# Fitting a minibinder to human TNF alpha-induced protein 8-like protein 1

A surface that mixes leucines, positively charged side chains and exposed loop backbone poses a problem of balance: a binder must cover the greasy parts without stranding polar groups away from water. Such a site on human tumor necrosis factor alpha-induced protein 8-like protein 1 was the target for a 69-residue helical minibinder. All structures and outcomes here were computed, not measured, and real binding may differ.

Target sequence: MDTFSTKSLALQAQKKLLSKMASKAVVAVLVDDTSSEVLDELYRATREFTRSRKEAQKMLKNLVKVALKLGLLLRGDQLGGEELALLRRFRHRARCLAMTAVSFHQVDFTFDRRVLAAGLLECRDLLHQAVGPHLTAKSHGRINHVFGHLADCDFLAALYGPAEPYRSHLRRICEGLGRMLDEGSL

Starting binder: MSEREREERFERTPAFQALAAALFDPGVSEAEFDAAFLRALAEYLALGGFIDTLEQVLVREVERRRRQQ

Predicted starting complex, target first:
Amino acid sequence: MDTFSTKSLALQAQKKLLSKMASKAVVAVLVDDTSSEVLDELYRATREFTRSRKEAQKMLKNLVKVALKLGLLLRGDQLGGEELALLRRFRHRARCLAMTAVSFHQVDFTFDRRVLAAGLLECRDLLHQAVGPHLTAKSHGRINHVFGHLADCDFLAALYGPAEPYRSHLRRICEGLGRMLDEGSL
Amino acid sequence: MSEREREERFERTPAFQALAAALFDPGVSEAEFDAAFLRALAEYLALGGFIDTLEQVLVREVERRRRQQ
């Protein structure tokens, strides 16, 4: 039985990387029930698409590592006004993308994988710019890996396609995104 | 400045020395340790270090101090 949990992964990463740096701001987002459910469903969809637990875990590990490093930069007040403006644009674009993703699910025959892919790659570029001088090429590679997978048009076509288990994964992802949008947490 | 030279310079800073001392002091509160860590992080980044490599420097110092005990 696959026992993957985004909450468990985030807690493990925090302990290994910064065992006494328990800032709950970033971890609290990743262990929030709605956020972790969305990420757990994304893990399951990725596992189905790649047919690999290892590849799905790698994608989520990369996301968690980037999120924790961003949290440390923010907590340490290491981002200037221009970087913070880029992060605000990133958040705005990500929120618009989430609304589009939910709308594509709710309204038959509206899905366009290229719209989602372009939006995801724009978010990728904004994140690169915002954190650029503080992360190594390896960490920038982690950003590319996460967004490259999410923006993969074959993955998006499978996710929005008619087959189980993708239909169930997409429904749960969109229900979670919808709650996050309604609550203002996204 | 080479990466090794940057790390060695960082290891000599008061901020890093305070963090290293806090790491081995059971009387330090979580808040005090967090503050020491953030000050050391700021100094390391100011020297041109990457957040990615800070853990490596910390692990090296832990190993050094354990060998001296």

The starting binder could not be placed reliably on the target. Each mutant carried swaps made in the working design, meaning the best binder so far.

## D34S and F50L

The mutant D34S/F50L ranked worse and was dropped. It removed a charge from the binder's helix 3 and an aromatic ring from the following loop. With neither version reliably placed, contacts could not explain the difference.

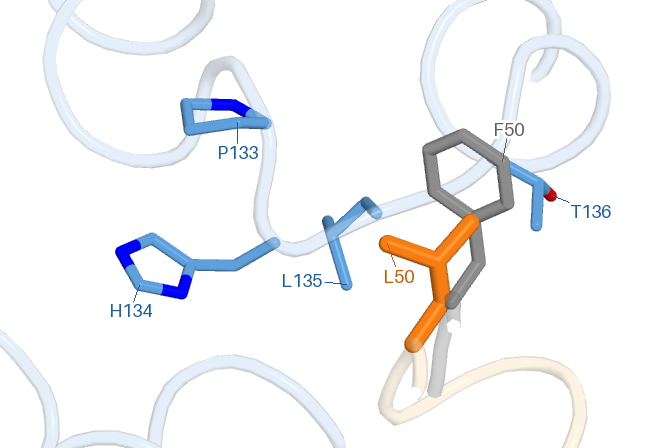
F50L beside target P133, H134, L135 and T136, with the old side chain gray, the new one orange and target residues blue. In every panel, a dashed line is a polar contact in that particular model; only those that persist from model to model count as bonds in the text.

## E30D and D34E

Together, E30D and D34E ranked slightly better and became the working design. Both helix 3 swaps kept the negative charge but changed its reach. The binder now had a defined position, with D30 forming a salt bridge to target K24 and E34 to target R75. Neither swap could be credited alone.

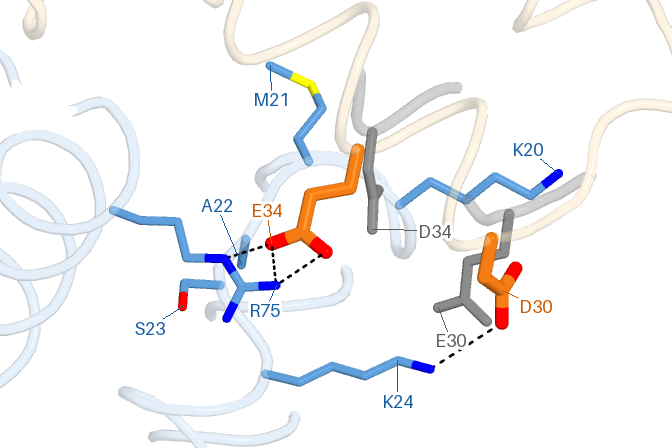
E30D and D34E with target K20 through K24 and R75.

## L23A, D30E, E34D and L47M

Combining L23A, D30E, E34D and L47M left the ranking essentially unchanged, so the working design stood. Binder E30 lost the bridge to target K24, but D34 still reached target R75, and binder F33 gained contact with target L18. Gains and losses may have cancelled. Binder positions 23 and 47 made no lasting target contact.

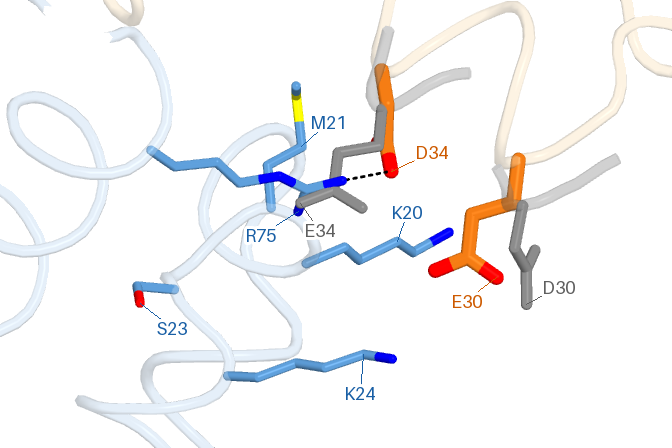
D30E and E34D with target K20, M21, S23, K24 and R75.

## L38D

The calculation disfavored L38D, and it was discarded. The helix 3 leucine had rested against target R75 and G76; with aspartate, the binder's placement became uncertain. An acid near arginine might seem attractive, but arginine also has a hydrocarbon stem, which leucine probably covered better.

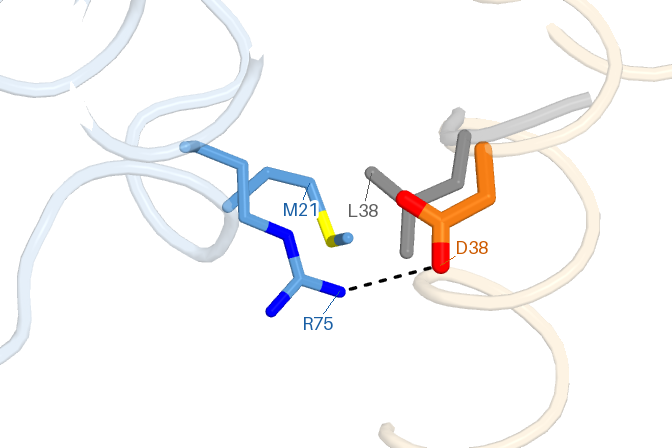
L38D with target M21 and R75, the old binder superimposed on the new pose.

## F33Y

F33Y was predicted to bind better and was kept. The helix 3 phenylalanine had lain against target K20 and M21. Tyrosine retained the M21 contact and hydrogen-bonded to the backbone of target L18, while the binder shifted and its F37 left M21. The added hydroxyl plausibly gave the ring a directional anchor.

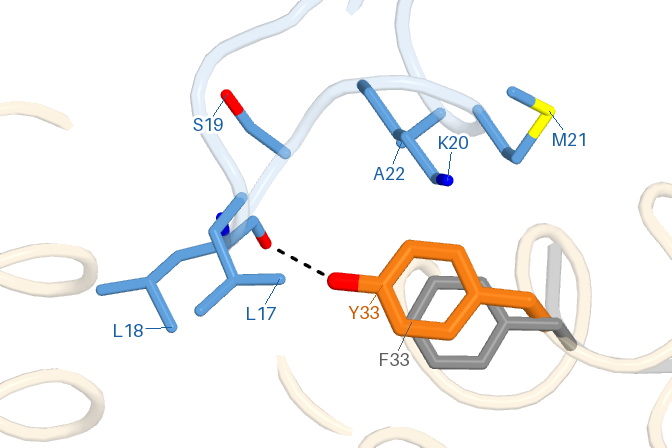
F33Y beside target L17 through A22.

## F50L

On its own, F50L ranked far worse and was rejected. The binder's loop phenylalanine had spread across target P133, H134, L135 and T136, and the mutant had no dependable binding geometry. Hydrophobicity alone was apparently insufficient here: leucine offers neither a flat ring nor side-chain hydrogen bonds.

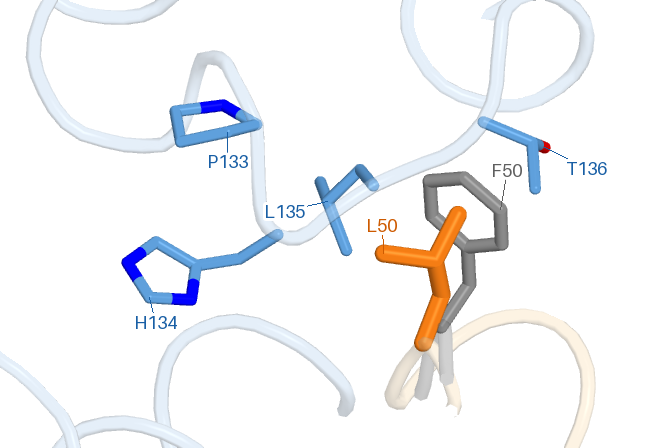
F50L beside target P133 through T136.

## Y33F and F50N

The pair Y33F and F50N was strongly disfavored and set aside. It removed both the hydroxyl that had bonded to target L18 and the ring covering target P133 through T136. Either loss could have contributed to the uncertain placement that followed.

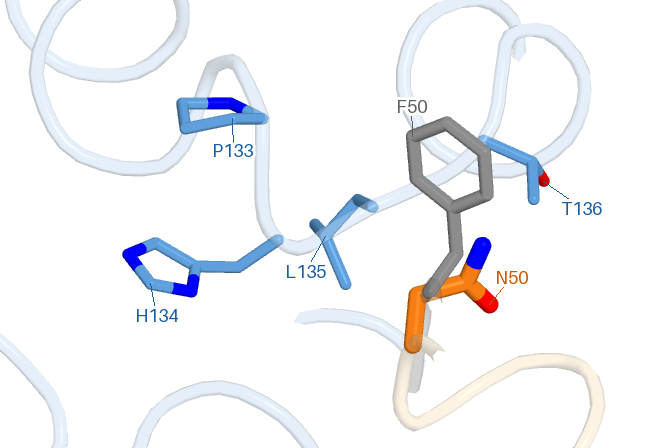
F50N with target P133 through T136.

## E34S, A46R, F50S and Q56N

A mutant bearing E34S, A46R, F50S and Q56N ranked far worse and was not kept. No trustworthy complex emerged. Binder A46 and Q56 had lacked steady target partners, so suspicion fell on the serines, which replaced the acid paired with target R75 and the ring against target P133 through T136.

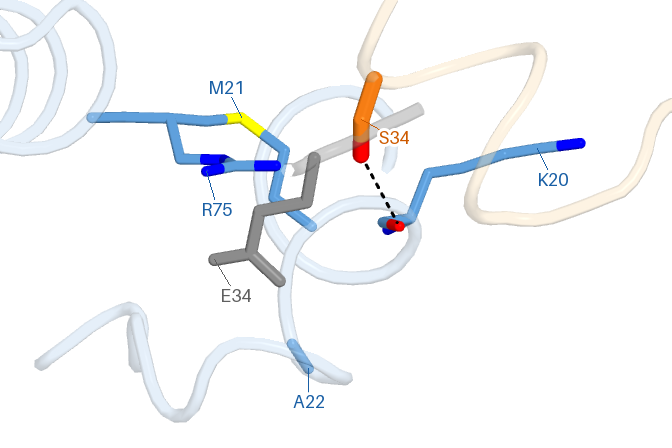
E34S with target K20, M21, A22 and R75.

## E34S

E34S alone was predicted to bind worse, so glutamate stayed. The short, neutral serine only grazed target K24 and R75, giving up the salt bridge to R75. The binder shifted and its Y33 lost the hydrogen bond to target L18, suggesting that the bridge helped align helix 3.

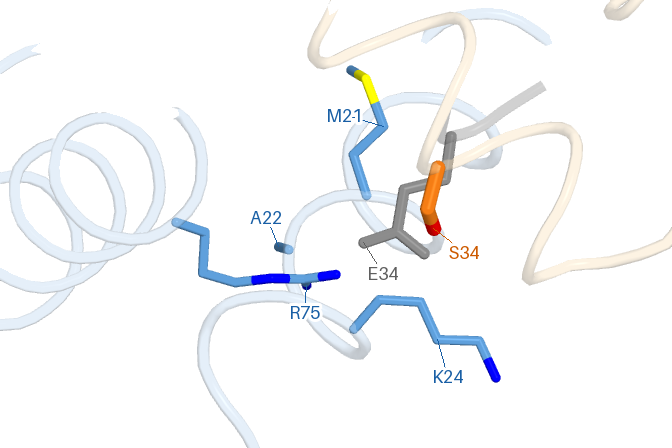
E34S with target M21, A22, K24 and R75.

## L23A

The calculation favored L23A, which joined the working design. In helix 2, leucine had brushed target L18, whereas alanine lightly touched target S19 and K20. Binder L58 also gained contact with S19, so the smaller side chain may have let its neighbors settle. In the earlier mutant containing L23A, the accompanying swaps or the absence of binder Y33 could have hidden this benefit.

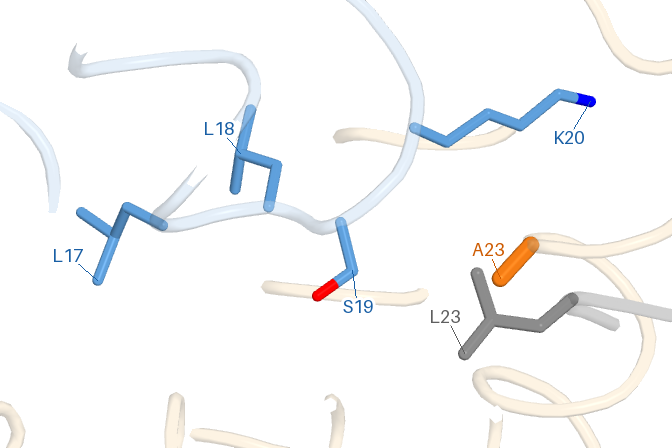
L23A near target L17 through K20.

## I51L

I51L ranked better and was carried forward. At the start of helix 4, isoleucine had nestled against target K69, L72 and L73, its backbone hydrogen-bonded to that of target H134. Leucine preserved all this and also reached target L135. Since the side chains are isomers, the gain probably came from shape.

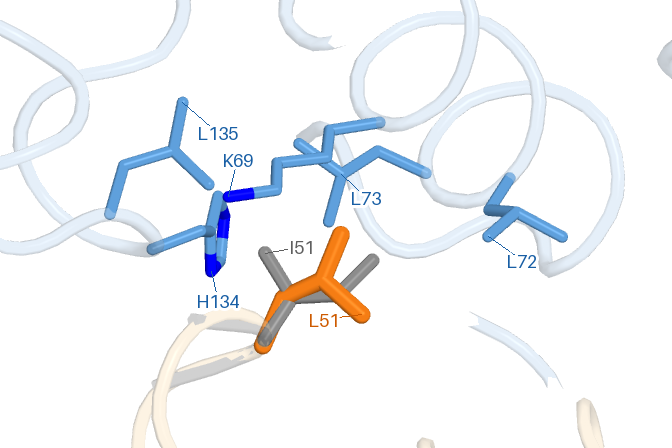
I51L among target K69, L72, L73, H134 and L135.

## D52Y

With D52Y, predicted binding was far worse, and aspartate was retained. This helix 4 residue had formed a salt bridge with target K69, fitted against L135 and T136, and hydrogen-bonded to S139 and to both the side chain and backbone of T136. Bulky, neutral tyrosine presumably could not reproduce that network, and the binder lost its well-defined position.

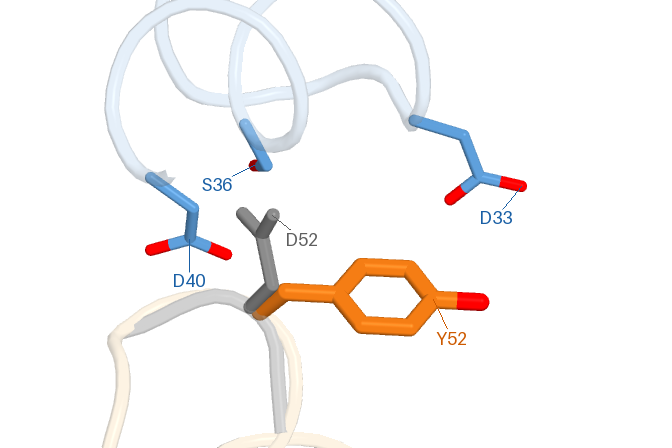
D52Y with target D33, S36 and D40, the old binder superimposed on the new pose.

## F24L and L45S

F24L with L45S ranked far worse and was abandoned. Binder position 45, in helix 3, traded packing against target Q78 for a hydrogen bond to it. The binder moved, and its Y33 and F37 lost hold of target L18. Although binder F24 had no steady target contact, it may have supported the fold from helix 2.

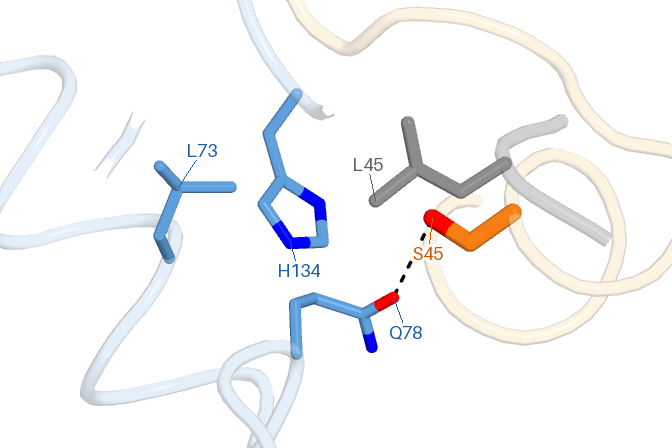
L45S near target L73, Q78 and H134.

## E34S and E61S

The calculation strongly disfavored E34S plus E61S, and neither was adopted. Binder S34 leaned on target M21 instead of pairing with R75, and binder Y33 again parted from target L18. Binder position 61, in helix 4, had no regular target partner, so its contribution was unclear.

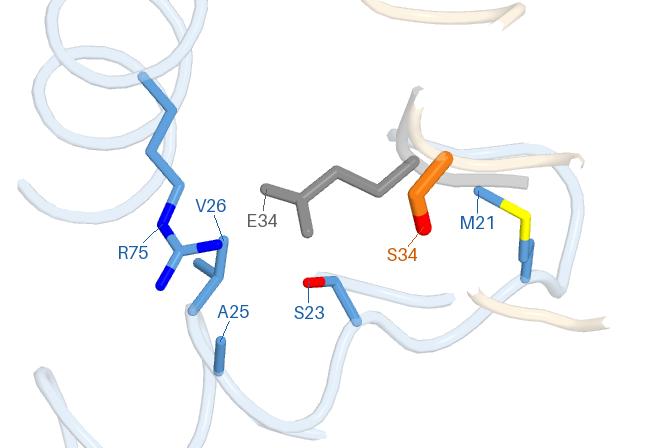
E34S with target M21, S23, A25, V26 and R75.

## F37Y, L38V and F50H

The combination F37Y, L38V and F50H was predicted to bind far worse and was dropped. Binder Y37 and H50 gained hydrogen bonds to the backbones of target L17 and P133, respectively. However, the shorter V38 no longer reached target L72 or R75, and binder L51 also left L72. The new bonds seemingly failed to repay the lost packing, though no single swap could be blamed.

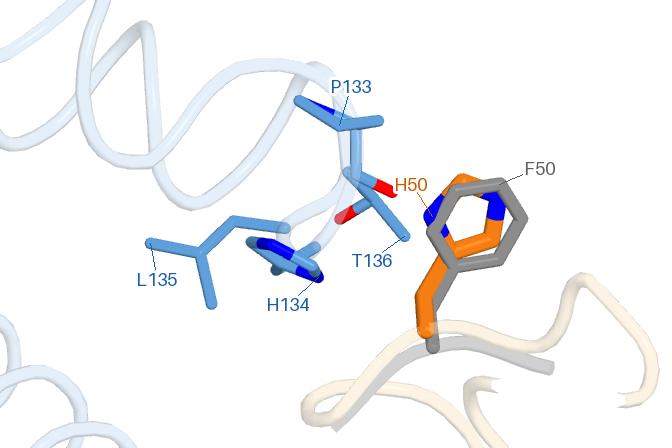
F50H beside target P133 through T136.

## L45S, F50Q and V59A

L45S, F50Q and V59A together ranked better, and all entered the working design. Binder Q50 stayed against target H134 and T136 while hydrogen-bonding to the backbones of P133 and L135. Binder S45 bonded to target Q78, position 59 still only skimmed target S19, and binder E55 gained a salt bridge to target K69.

Glutamine's long, flexible side chain may have reached backbone groups that leucine could not bond to and that asparagine, serine and histidine served less well, although its effect was not isolated. The result also hinted that F24L had been the costlier swap in F24L/L45S.

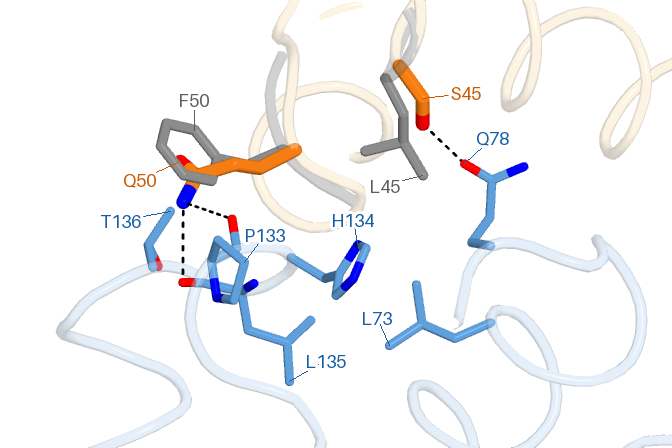
F50Q and L45S with target L73, Q78 and P133 through T136.

## A31E, A36L, L47M and V57L

The set A31E, A36L, L47M and V57L was favored by the calculation and retained. Binder A31 had grazed target S23, but none of the new residues in helices 3 and 4 touched the target consistently. The contacts did not explain the gain; a steadier binder fold was one possibility.

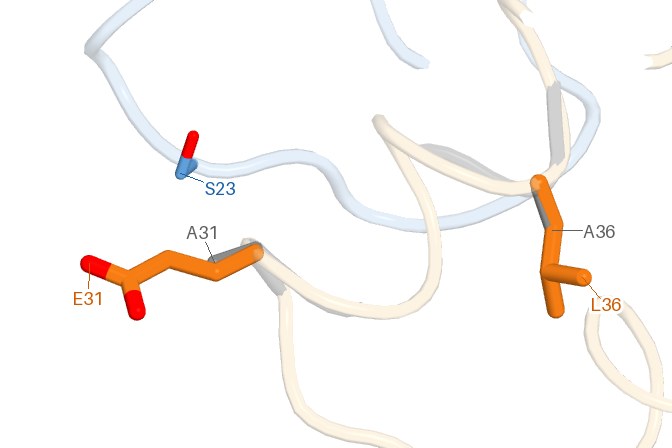
A31E and A36L with target S23.

## Y33Q

Y33Q ranked worse, leaving tyrosine in place. Glutamine kept the hydrogen bond to the backbone of target L18 and the contact with K20, but no longer packed against L18. Binder L51 also lost target L135. Given the earlier result with phenylalanine, this position appeared to benefit from both a ring and a hydrogen-bond donor.

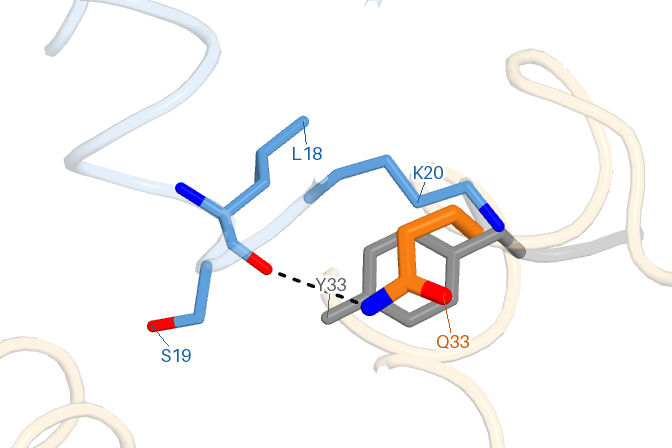
Y33Q beside target L18, S19 and K20.

## A22D and L38Y

The mutant A22D/L38Y was predicted to bind far worse and was rejected. In helix 2, binder position 22 lost its backbone hydrogen bond to target K20. Binder Y38 bonded to the backbone of target A22 and lay against that residue, R75 and G76, but binder Y33 and F37 lost their packing against target L18. Either swap might have disturbed the fit.

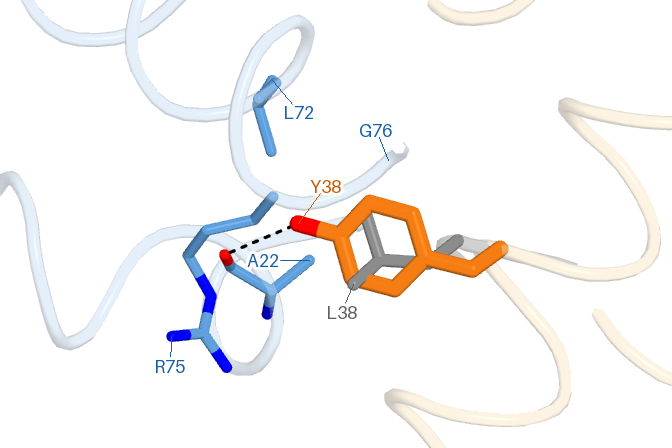
L38Y with target A22, L72, R75 and G76.

## The resulting design

The best binder was the working design reached with A31E, A36L, L47M and V57L, which also carried L23A, E30D, F33Y, D34E, L45S, F50Q, I51L and V59A. It ranked far better than the start, and its interface was confidently predicted.

Final sequence: MSEREREERFERTPAFQALAAAAFDPGVSDEEYEALFLRALAEYSAMGGQLDTLEQLLAREVERRRRQQ

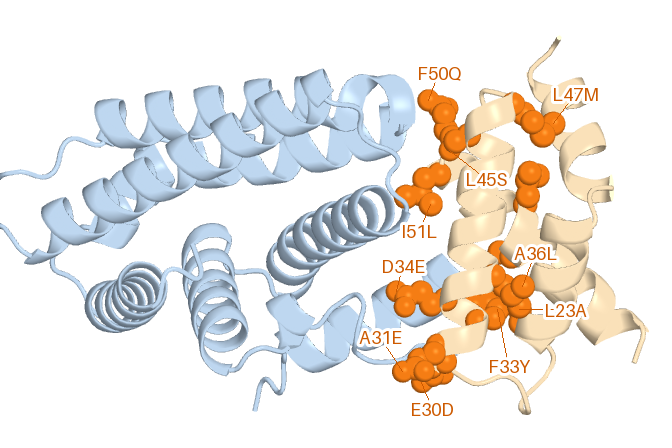
The whole final complex, with the target pale blue, the binder pale orange and side chains that differ from the start as orange spheres.

## What this target asked of a binder

The predictions favored acids facing the target's positive charges: binder E34 opposite target R75, and binder D52 and E55 opposite target K69, with the compact D52 also bonding to target T136 and S139. Nonpolar side chains supplied the packing, with binder L51 among target L72, L73 and L135, binder F37 against target L18 and L72, and binder L38 along target R75.

At the target's exposed backbone, the calculation preferred side chains that could both pack and donate hydrogen bonds, notably binder Y33 at target L18. Binder position 50 suited phenylalanine or, alongside S45 and A59, a glutamine bonded to target P133 and L135.

The clearest things to avoid in the binder, according to the predictions, were serine at 34, aspartate at 38, leucine at 50, tyrosine at 52 and loss of the ring at 33. Mutants that gained hydrogen bonds while giving up their packing against target L18 were also disfavored.